Side-chain changes in a minibinder against a Listeria phage integrase domain protein

The target is the N-terminal phage integrase SAM-like domain-containing protein from Listeria monocytogenes.

Target sequence: MLTDSNRLFSKLAEKWLEQYKNTVRKSTYVAQCLALNKHILPLFGRLKISKITISYCQKQVNDWNSYCKKFSNLIGLTSSIFKYALSIRLFRSNPMYSVIRPKRKKENRREKM

Starting minibinder sequence: QPSLPEALGSVARFAAKLLKIAKEILKEMKKSKKGGGKETEELEEEIEELEKEMKKKLKKKKD

A model of the two together, with the target as the first chain:
Amino acid sequence: MLTDSNRLFSKLAEKWLEQYKNTVRKSTYVAQCLALNKHILPLFGRLKISKITISYCQKQVNDWNSYCKKFSNLIGLTSSIFKYALSIRLFRSNPMYSVIRPKRKKENRREKM
Amino acid sequence: QPSLPEALGSVARFAAKLLKIAKEILKEMKKSKKGGGKETEELEEEIEELEKEMKKKLKKKKD
């Protein structure tokens, strides 16, 4: 078990964004900042990384699928932050890897807008 | 380790910072015209929506 695994998800997200900014186009970076702000930080930001379980992640993925057309992006973005935490040895495994990804329903498609 | 109230405040400050950074970058993209068009317009709409949500929360706190 990692000794520093009690750090907040939001703090890890902030550090991850510093390096991410330089790896993608500006439009992509802006979009990911907004998605993180709107959909991910309210659910994960105040949580300690060591306390986030596969079950919690599955619940949030299911909830995102019910109202958000971009839920696949939210899964990927959240997973990238956990991957960063793995790379600096903050915990052992990425809980988002074990989440069952829902199939996109017709009502959830962006084109329906 | 921050307390729960401290953690909530820290996340709120980070969220506000993210929105400010997003607005600044989008403004730069519009000046260069490289980021113009449909992508920029959609991002601008998302920013406006988030700003409304933040103002709504601030009004409720003052009430």

All structures and effects on binding described here were computed, and none was measured.

1. Leu18Met+Glu39Gln was predicted to be harmless, with no real gain, so the starting sequence remained the working design. Like leucine, Met18 lay against target Cys33, Leu36 and Asn37, and it also reached target Leu17. Gln39 gave up the hydrogen bond that glutamate had made to target Ser27. This suggested that position 18 could take another flexible hydrophobic side chain and that the Ser27 bond was dispensable.

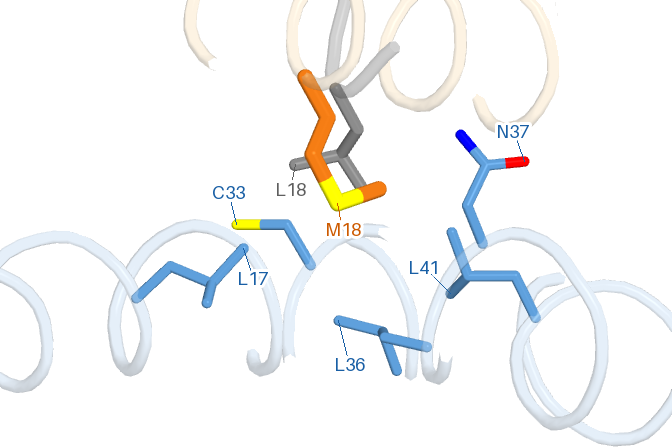
Leu18Met with target Leu17, Cys33, Leu36, Asn37 and Leu41, showing the old side chain in gray, the new one in orange and target residues in blue. The close-ups each come from a single predicted structure, whose polar contacts are dashed; a bond that most other predictions lack is treated as absent in the text.

2. Ile21Thr+Leu43Met ranked about level with the working design and was not kept. Binder position 21 only grazed target Tyr29 with either side chain. Leu43 had rested on target Ser27, Val30 and Ala31, whereas Met43 rested on Val30 and Leu34, apparently an even trade along the same helix. The bond from binder Glu39 to target Ser27 disappeared again, at no evident cost.

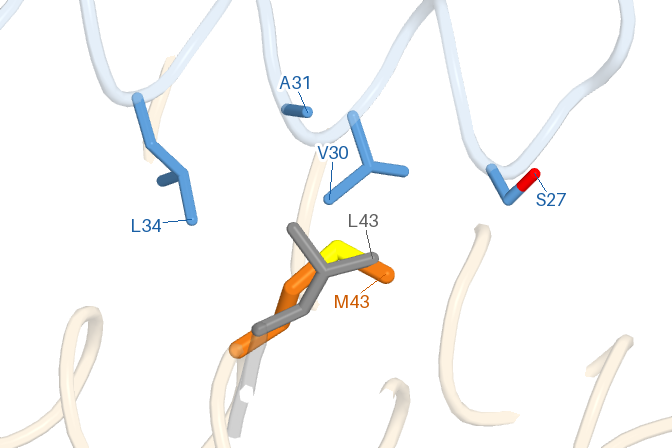
Leu43Met beside target Ser27, Val30, Ala31 and Leu34.

3. Phe14Arg+Ile21Trp underperformed badly in silico. The variant could not be placed reliably on the target, so only the old contacts offered clues. Binder Phe14 had sat against target Ala13, Glu14 and Leu41. Arginine might seem a good partner for that glutamate, but it probably put a charge where hydrophobic packing was needed. The bulky tryptophan at the edge of the interface could also have contributed.

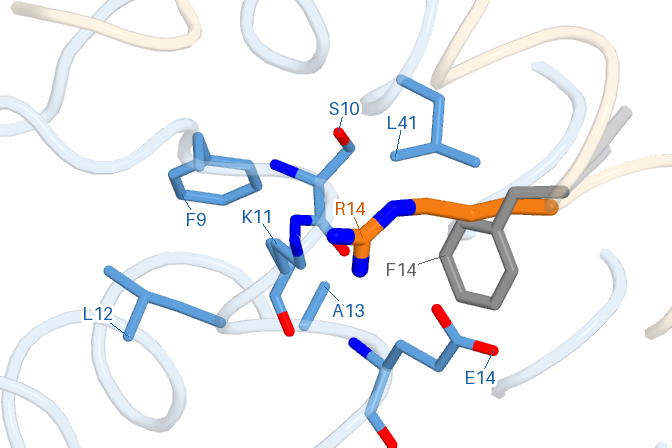
Phe14Arg, with the variant laid onto the earlier pose, near target Ala13, Glu14 and Leu41.

4. Lys17Leu+Leu19Tyr+Met29Phe was predicted to destabilize the complex severely, and no dependable binding mode emerged. Leucine could not replace the salt bridge from binder Lys17 to target Glu14. Rigid rings also replaced Leu19, which had skimmed target Leu34 and Asn37, and Met29, which had lain on target Lys26 and Ser27. Lost charge pairing and crowding were both plausible causes.

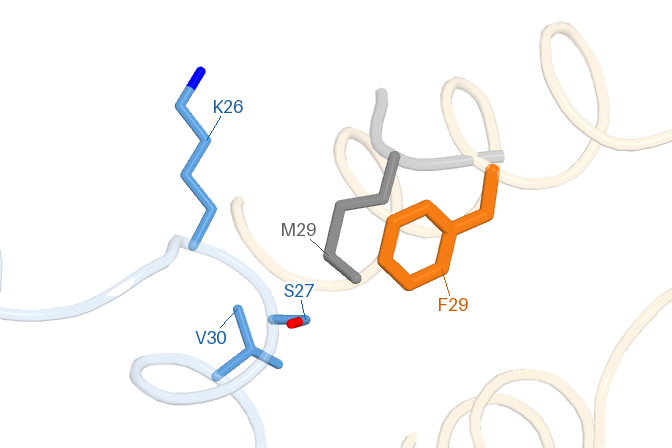
Met29Phe next to target Lys26, Ser27 and Val30.

5. Leu43Phe+Glu49Val ranked far worse, with the binder's position left uncertain. Leu43 had covered target Ser27, Val30 and Ala31, while Glu49 had been only loosely near target Lys38. Valine removed a negative charge near that lysine and is a poorer helix former, but this step could not separate its effect from that of the new ring.

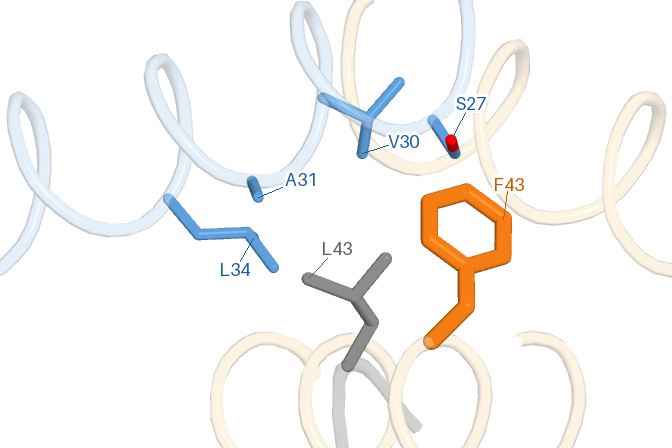
Leu43Phe with target Ser27, Val30, Ala31 and Leu34.

6. Phe14Lys+Ala22Tyr+Met29Gln was predicted to be very harmful and gave no trustworthy pose. A charge again replaced the ring that had covered target Ala13 and Leu41. Tyrosine needed much more room than binder Ala22 had occupied against target Leu34, and glutamine made the contact with target Lys26 and Ser27 more polar. Any of these could have disrupted the fit.

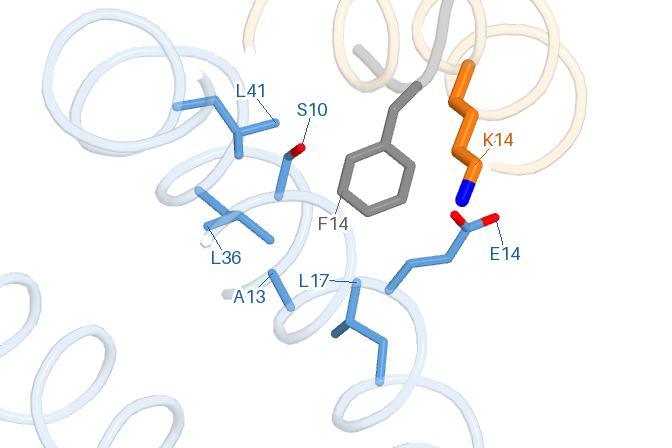
Phe14Lys, with the variant superimposed on the earlier pose, among target Ala13, Glu14, Leu17 and Leu41.

7. Ala15Pro+Glu39Asp+Glu49Leu fell far behind the working design in silico, without a convincing docked structure. The backbone of binder Ala15 had hydrogen-bonded to target Asn37, and proline, which lacks an amide hydrogen and distorts helices, may have upset that arrangement. The other changes shortened the side chain that had bonded to target Ser27 and removed the acid near target Lys38.

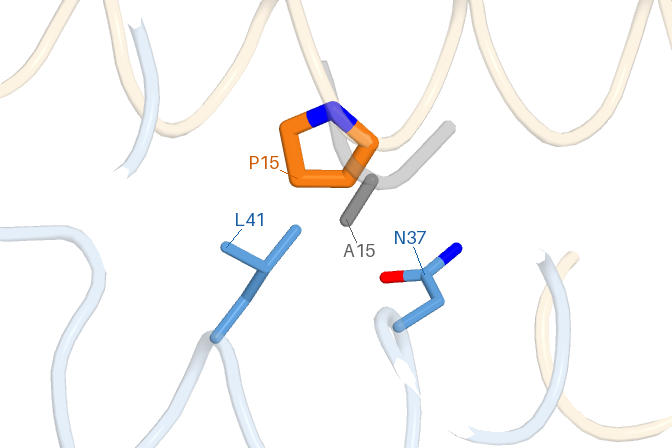
Ala15Pro beside target Asn37 and Leu41.

8. Ile25Leu+Glu39Ala+Leu50Met ranked worse. Ile25 had touched target Lys26, Tyr29 and Val30, and Leu25 exchanged Tyr29 for Ser27. Ala39 made no lasting contact, and Met50 kept target Leu34 but let go of Lys38. The whole binder shifted, losing the backbone bond from its Ala15 to target Asn37. Since the Glu39 hydrogen bond had been expendable earlier, altered packing seemed the likelier explanation.

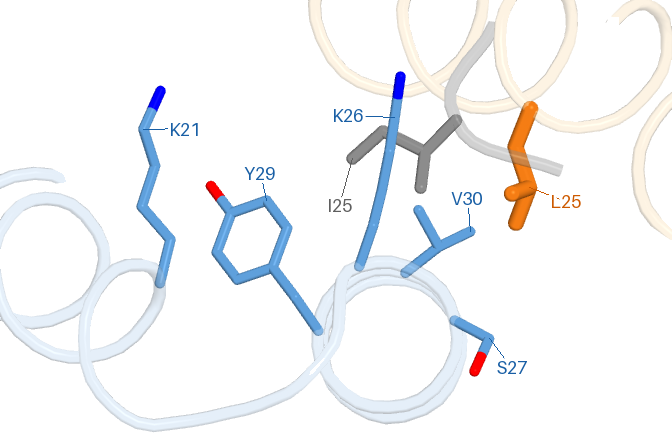
Ile25Leu with target Lys26, Ser27, Tyr29 and Val30.

9. Gln1His+Phe14Leu+Ala22Val made no appreciable difference to the ranking and was set aside. Leu14 held on to target Glu14 and Leu41 and touched Ser10 in place of Ala13. Val22 extended alanine's contact with target Leu34 to Val30 and Cys33, although binder Leu18 lost target Cys33 and Leu36. Binder position 1 stayed peripheral. Position 14 thus appeared to need hydrophobic character more than an aromatic ring.

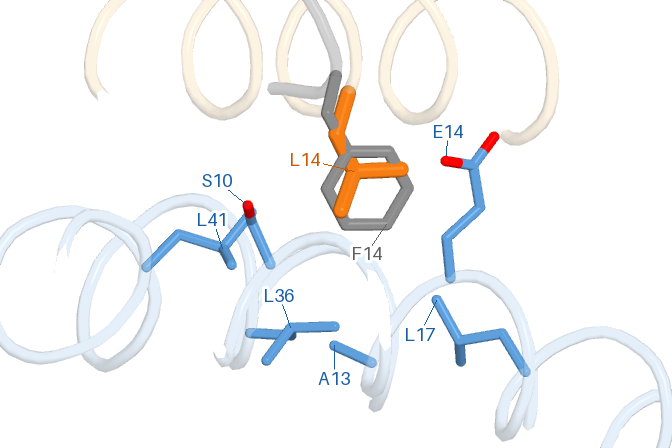
Phe14Leu among target Ser10, Ala13, Glu14 and Leu41.

10. For Leu18Phe+Leu19Ile+Glu46Leu, the prediction was a strongly destabilized complex with no well-defined arrangement. Binder Leu18 had fitted against target Cys33, Leu36 and Asn37, where methionine was accepted but a ring may have been too wide. Ile19 added branching next to the helix backbone, and Leu46 removed an acid that had leaned on target Leu34. More hydrophobic surface was evidently not enough.

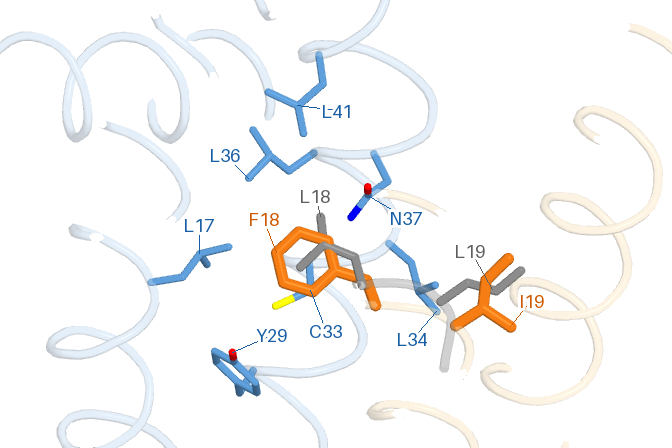
Leu18Phe and Leu19Ile near target Cys33, Leu34, Leu36 and Asn37.

11. Ala15Gln+Lys52Glu outperformed the working design in silico and took its place. Gln15 kept the bond from its own backbone to target Asn37, added a side-chain hydrogen bond to that residue's backbone, and packed against Asn37 and Leu41. Glutamine can lay its carbon chain on a surface while its amide reaches a polar partner, which offered a plausible explanation. Binder position 52 had no persistent target contact before or after, though its charge reversal may have helped indirectly.

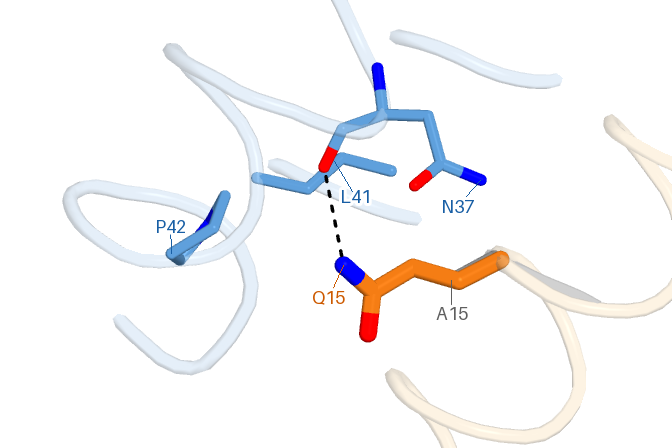
Ala15Gln with target Asn37, Leu41 and Pro42.

12. Phe14Ser+Ala22Phe ranked far below the new working design, and its placement was unreliable. Binder Phe14 had been spanning target Ser10, Ala13, Glu14, Leu17 and Leu41, a patch that serine was too small and polar to cover. Phe22 introduced a ring where alanine had lightly brushed target Val30 and Leu34. A hollow at one site, a clash at the other, or both could have been responsible.

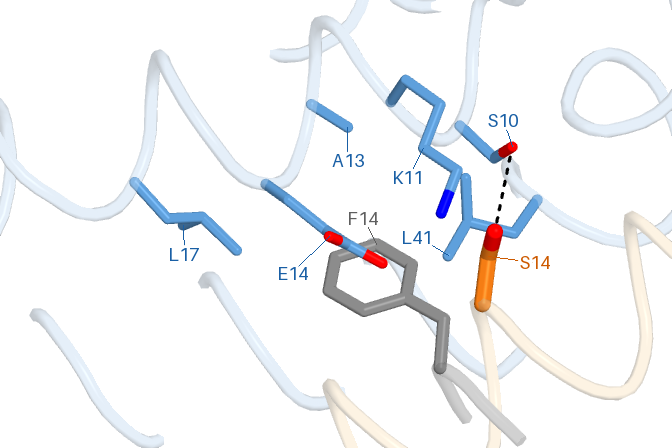
Phe14Ser near target Ser10, Ala13, Glu14, Leu17 and Leu41.

13. Val11His+Gln15Thr was predicted to be harmful. His11 retained valine's contacts with target Gly45 and Arg46 and added Leu41. Thr15 kept its backbone bond and still touched target Leu41, but lost glutamine's side-chain bond and packing with Asn37. Binder Leu26 also came away from target Val30. The result fitted a need for reach at position 15, although a cost from histidine could not be excluded.

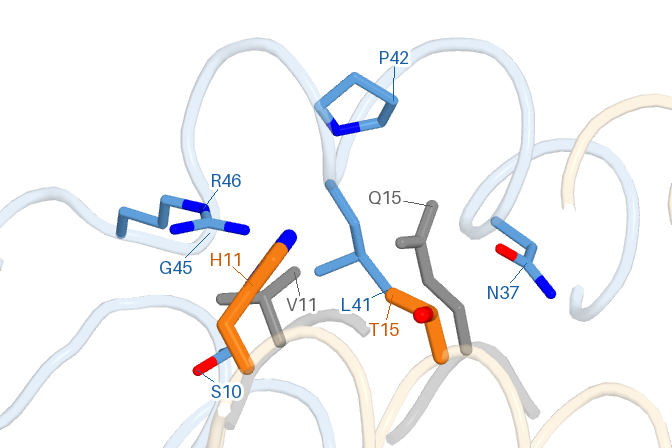
Val11His and Gln15Thr with target Asn37, Leu41, Gly45 and Arg46.

14. Leu26Lys+Leu43Phe+Leu50Pro underperformed by a wide margin in silico. Lys26 lost leucine's contact with target Val30, and Pro50 lost those with target Leu34 and Lys38. Phe43 touched only target Ala31, where leucine had also met Val30. The binder moved, and the backbone bond from its Gln15 to target Asn37 broke. Proline within the second helix and a charge in place of hydrophobic packing were both reasonable suspects.

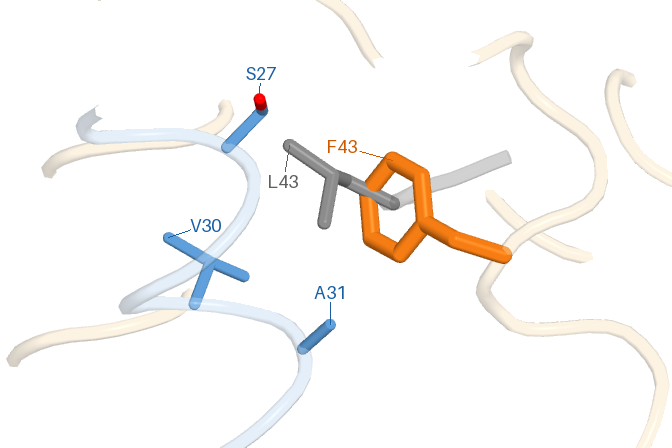
Leu43Phe, with the old binder laid onto the new pose, beside target Ser27, Val30 and Ala31.

15. Glu49Gln+Leu50Ile was predicted to be neutral and was not adopted. Ile50 packed against target Leu34 and Lys38 just as leucine had, and Gln49 remained at the fringe of Lys38. A negative charge at binder position 49 therefore seemed unnecessary, at least when the replacement was polar and comfortable in a helix.

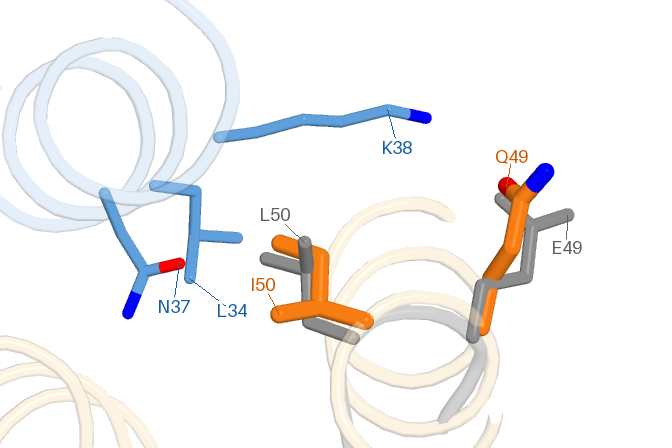
Leu50Ile and Glu49Gln with target Leu34, Asn37 and Lys38.

16. Phe14His+Gln15Thr+Leu19Val ranked much worse, and no credible pose was obtained. Histidine kept a ring at binder position 14, but a more polar one, probably ill suited to target Ala13, Leu17 and Leu41. The other changes shortened Gln15 and Leu19, both of which had pressed on target Asn37. Threonine and valine also favor helices less, so several penalties may have accumulated.

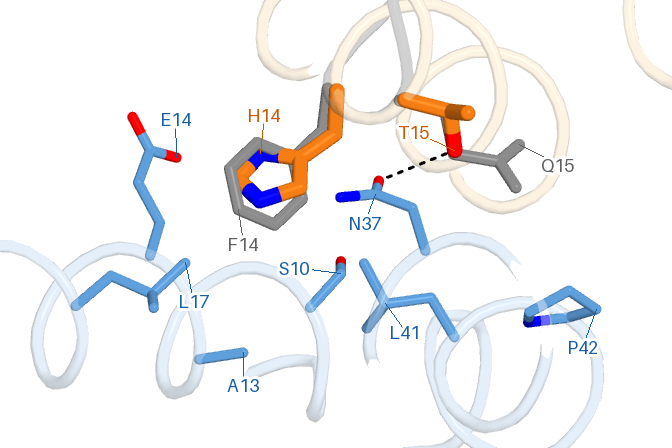
Phe14His and Gln15Thr near target Ala13, Glu14, Leu17, Asn37 and Leu41.

17. Ala22Thr+Leu43Phe neither outperformed nor underperformed in silico, leaving the working design unchanged. Thr22 firmed up alanine's light contacts with target Val30 and Leu34. Phe43 kept target Val30 and Ala31 and extended to Ser27 and Leu34. Meanwhile binder Leu26 lost target Val30 and binder Leu50 traded target Leu34 for Asn37, perhaps offsetting those gains. The ring could fit here, which cast more suspicion on its companion changes in steps 5 and 14.

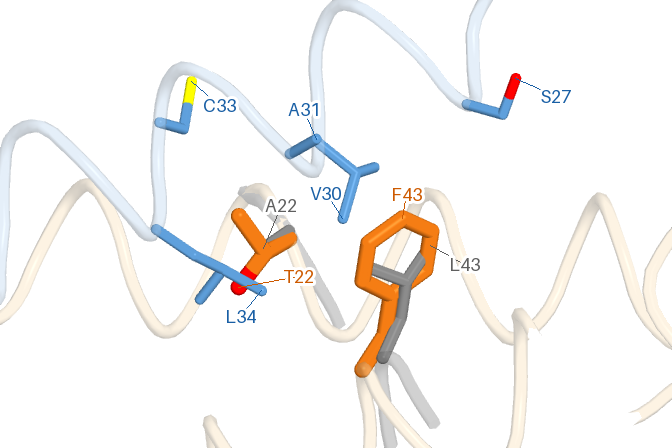
Leu43Phe and Ala22Thr with target Ser27, Val30, Ala31, Cys33 and Leu34.

18. Ser10Glu+Thr40Val+Leu43Phe was predicted to stabilize the complex and became the working design. Binder Ser10 had hardly reached target Lys11, whereas Glu10 formed a salt bridge with it and packed on target Leu8, despite lying near the like-charged target Glu14. Phe43 again spanned target Ser27, Val30, Ala31 and Leu34, and position 40 stayed out of steady contact. Binder Val11 gained target Leu41, and binder Phe14 gained target Leu36. The salt bridge was an attractive explanation, but no change was tested alone.

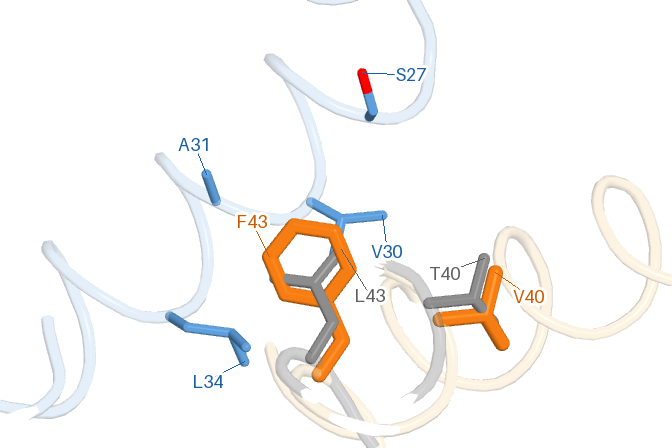
Leu43Phe and Thr40Val, with target Ser27, Val30, Ala31 and Leu34.

19. Glu10Phe+Glu46Asp was predicted to be severely harmful. Phe10 lay on target Ser10 and Glu14, abandoning Leu8 and the salt bridge with Lys11. Asp46 kept target Leu34 and gained a salt bridge with Lys38, yet the binder shifted, its Gln1 losing a hydrogen bond to target Lys48 and its Ala7 leaving target Leu8 and Arg46. The new charge pair apparently could not make up for the loosened N-terminal end.

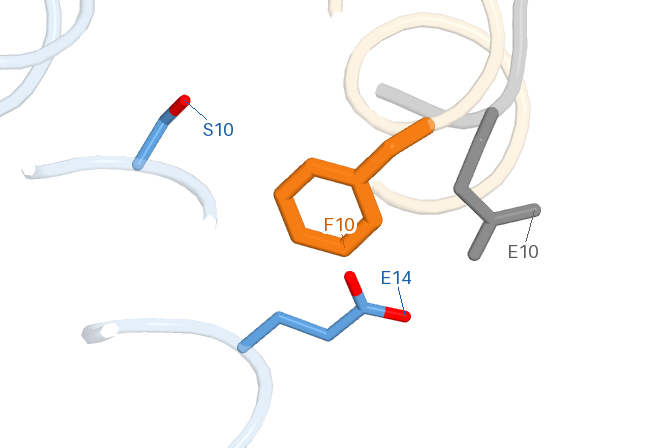
Glu10Phe, with the old binder laid onto the new pose, beside target Ser10 and Glu14.

The best design overall came from step 18 and carried Ser10Glu+Ala15Gln+Thr40Val+Leu43Phe+Lys52Glu. It ranked far better than the start, and its interface was predicted with confidence.

Final sequence: QPSLPEALGEVARFQAKLLKIAKEILKEMKKSKKGGGKEVEEFEEEIEELEEEMKKKLKKKKD

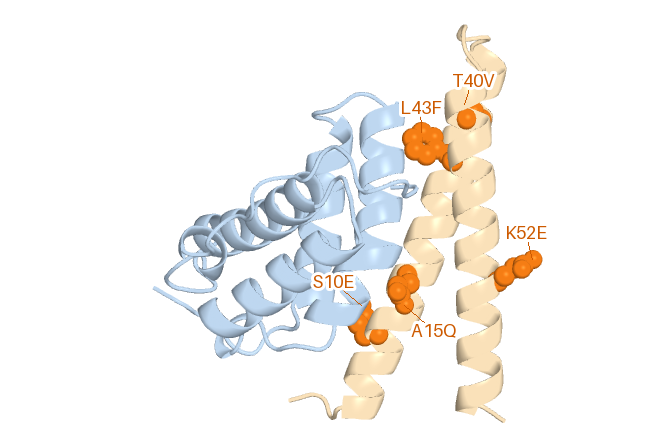
The final complex, with the target in pale blue, the binder in pale orange and side chains that differ from the start as orange spheres.

The predictions favored a hydrophobic strip on the binder's first helix. Position 14 suited phenylalanine or leucine against the patch around target Leu41, and position 18 suited leucine or methionine against target Cys33, Leu36 and Asn37. Binder Val11 covered target Gly45 and Arg46, while Ile25, Leu26 and Met29 covered the stretch from target Lys26 to Val30. On the second helix, leucine, methionine or phenylalanine at 43 and leucine or isoleucine at 50 completed the packing along target Val30, Leu34 and Lys38.

Around that strip, the favored design had polar side chains long enough to reach their partners: binder Gln15 to the backbone of target Asn37, Glu10 to target Lys11, Lys17 to target Glu14, and Glu28 to target Lys26. The bond from binder Glu39 to target Ser27 appeared optional.

The predictions argued most consistently against polar or charged residues at binder position 14. They also disfavored variants with proline inside a helix, rings at 18 or 22, hydrophobic residues at 49, replacements for Leu19, threonine at 15 or phenylalanine at 10. Each of these came with other changes, so the individual warnings remain inferences.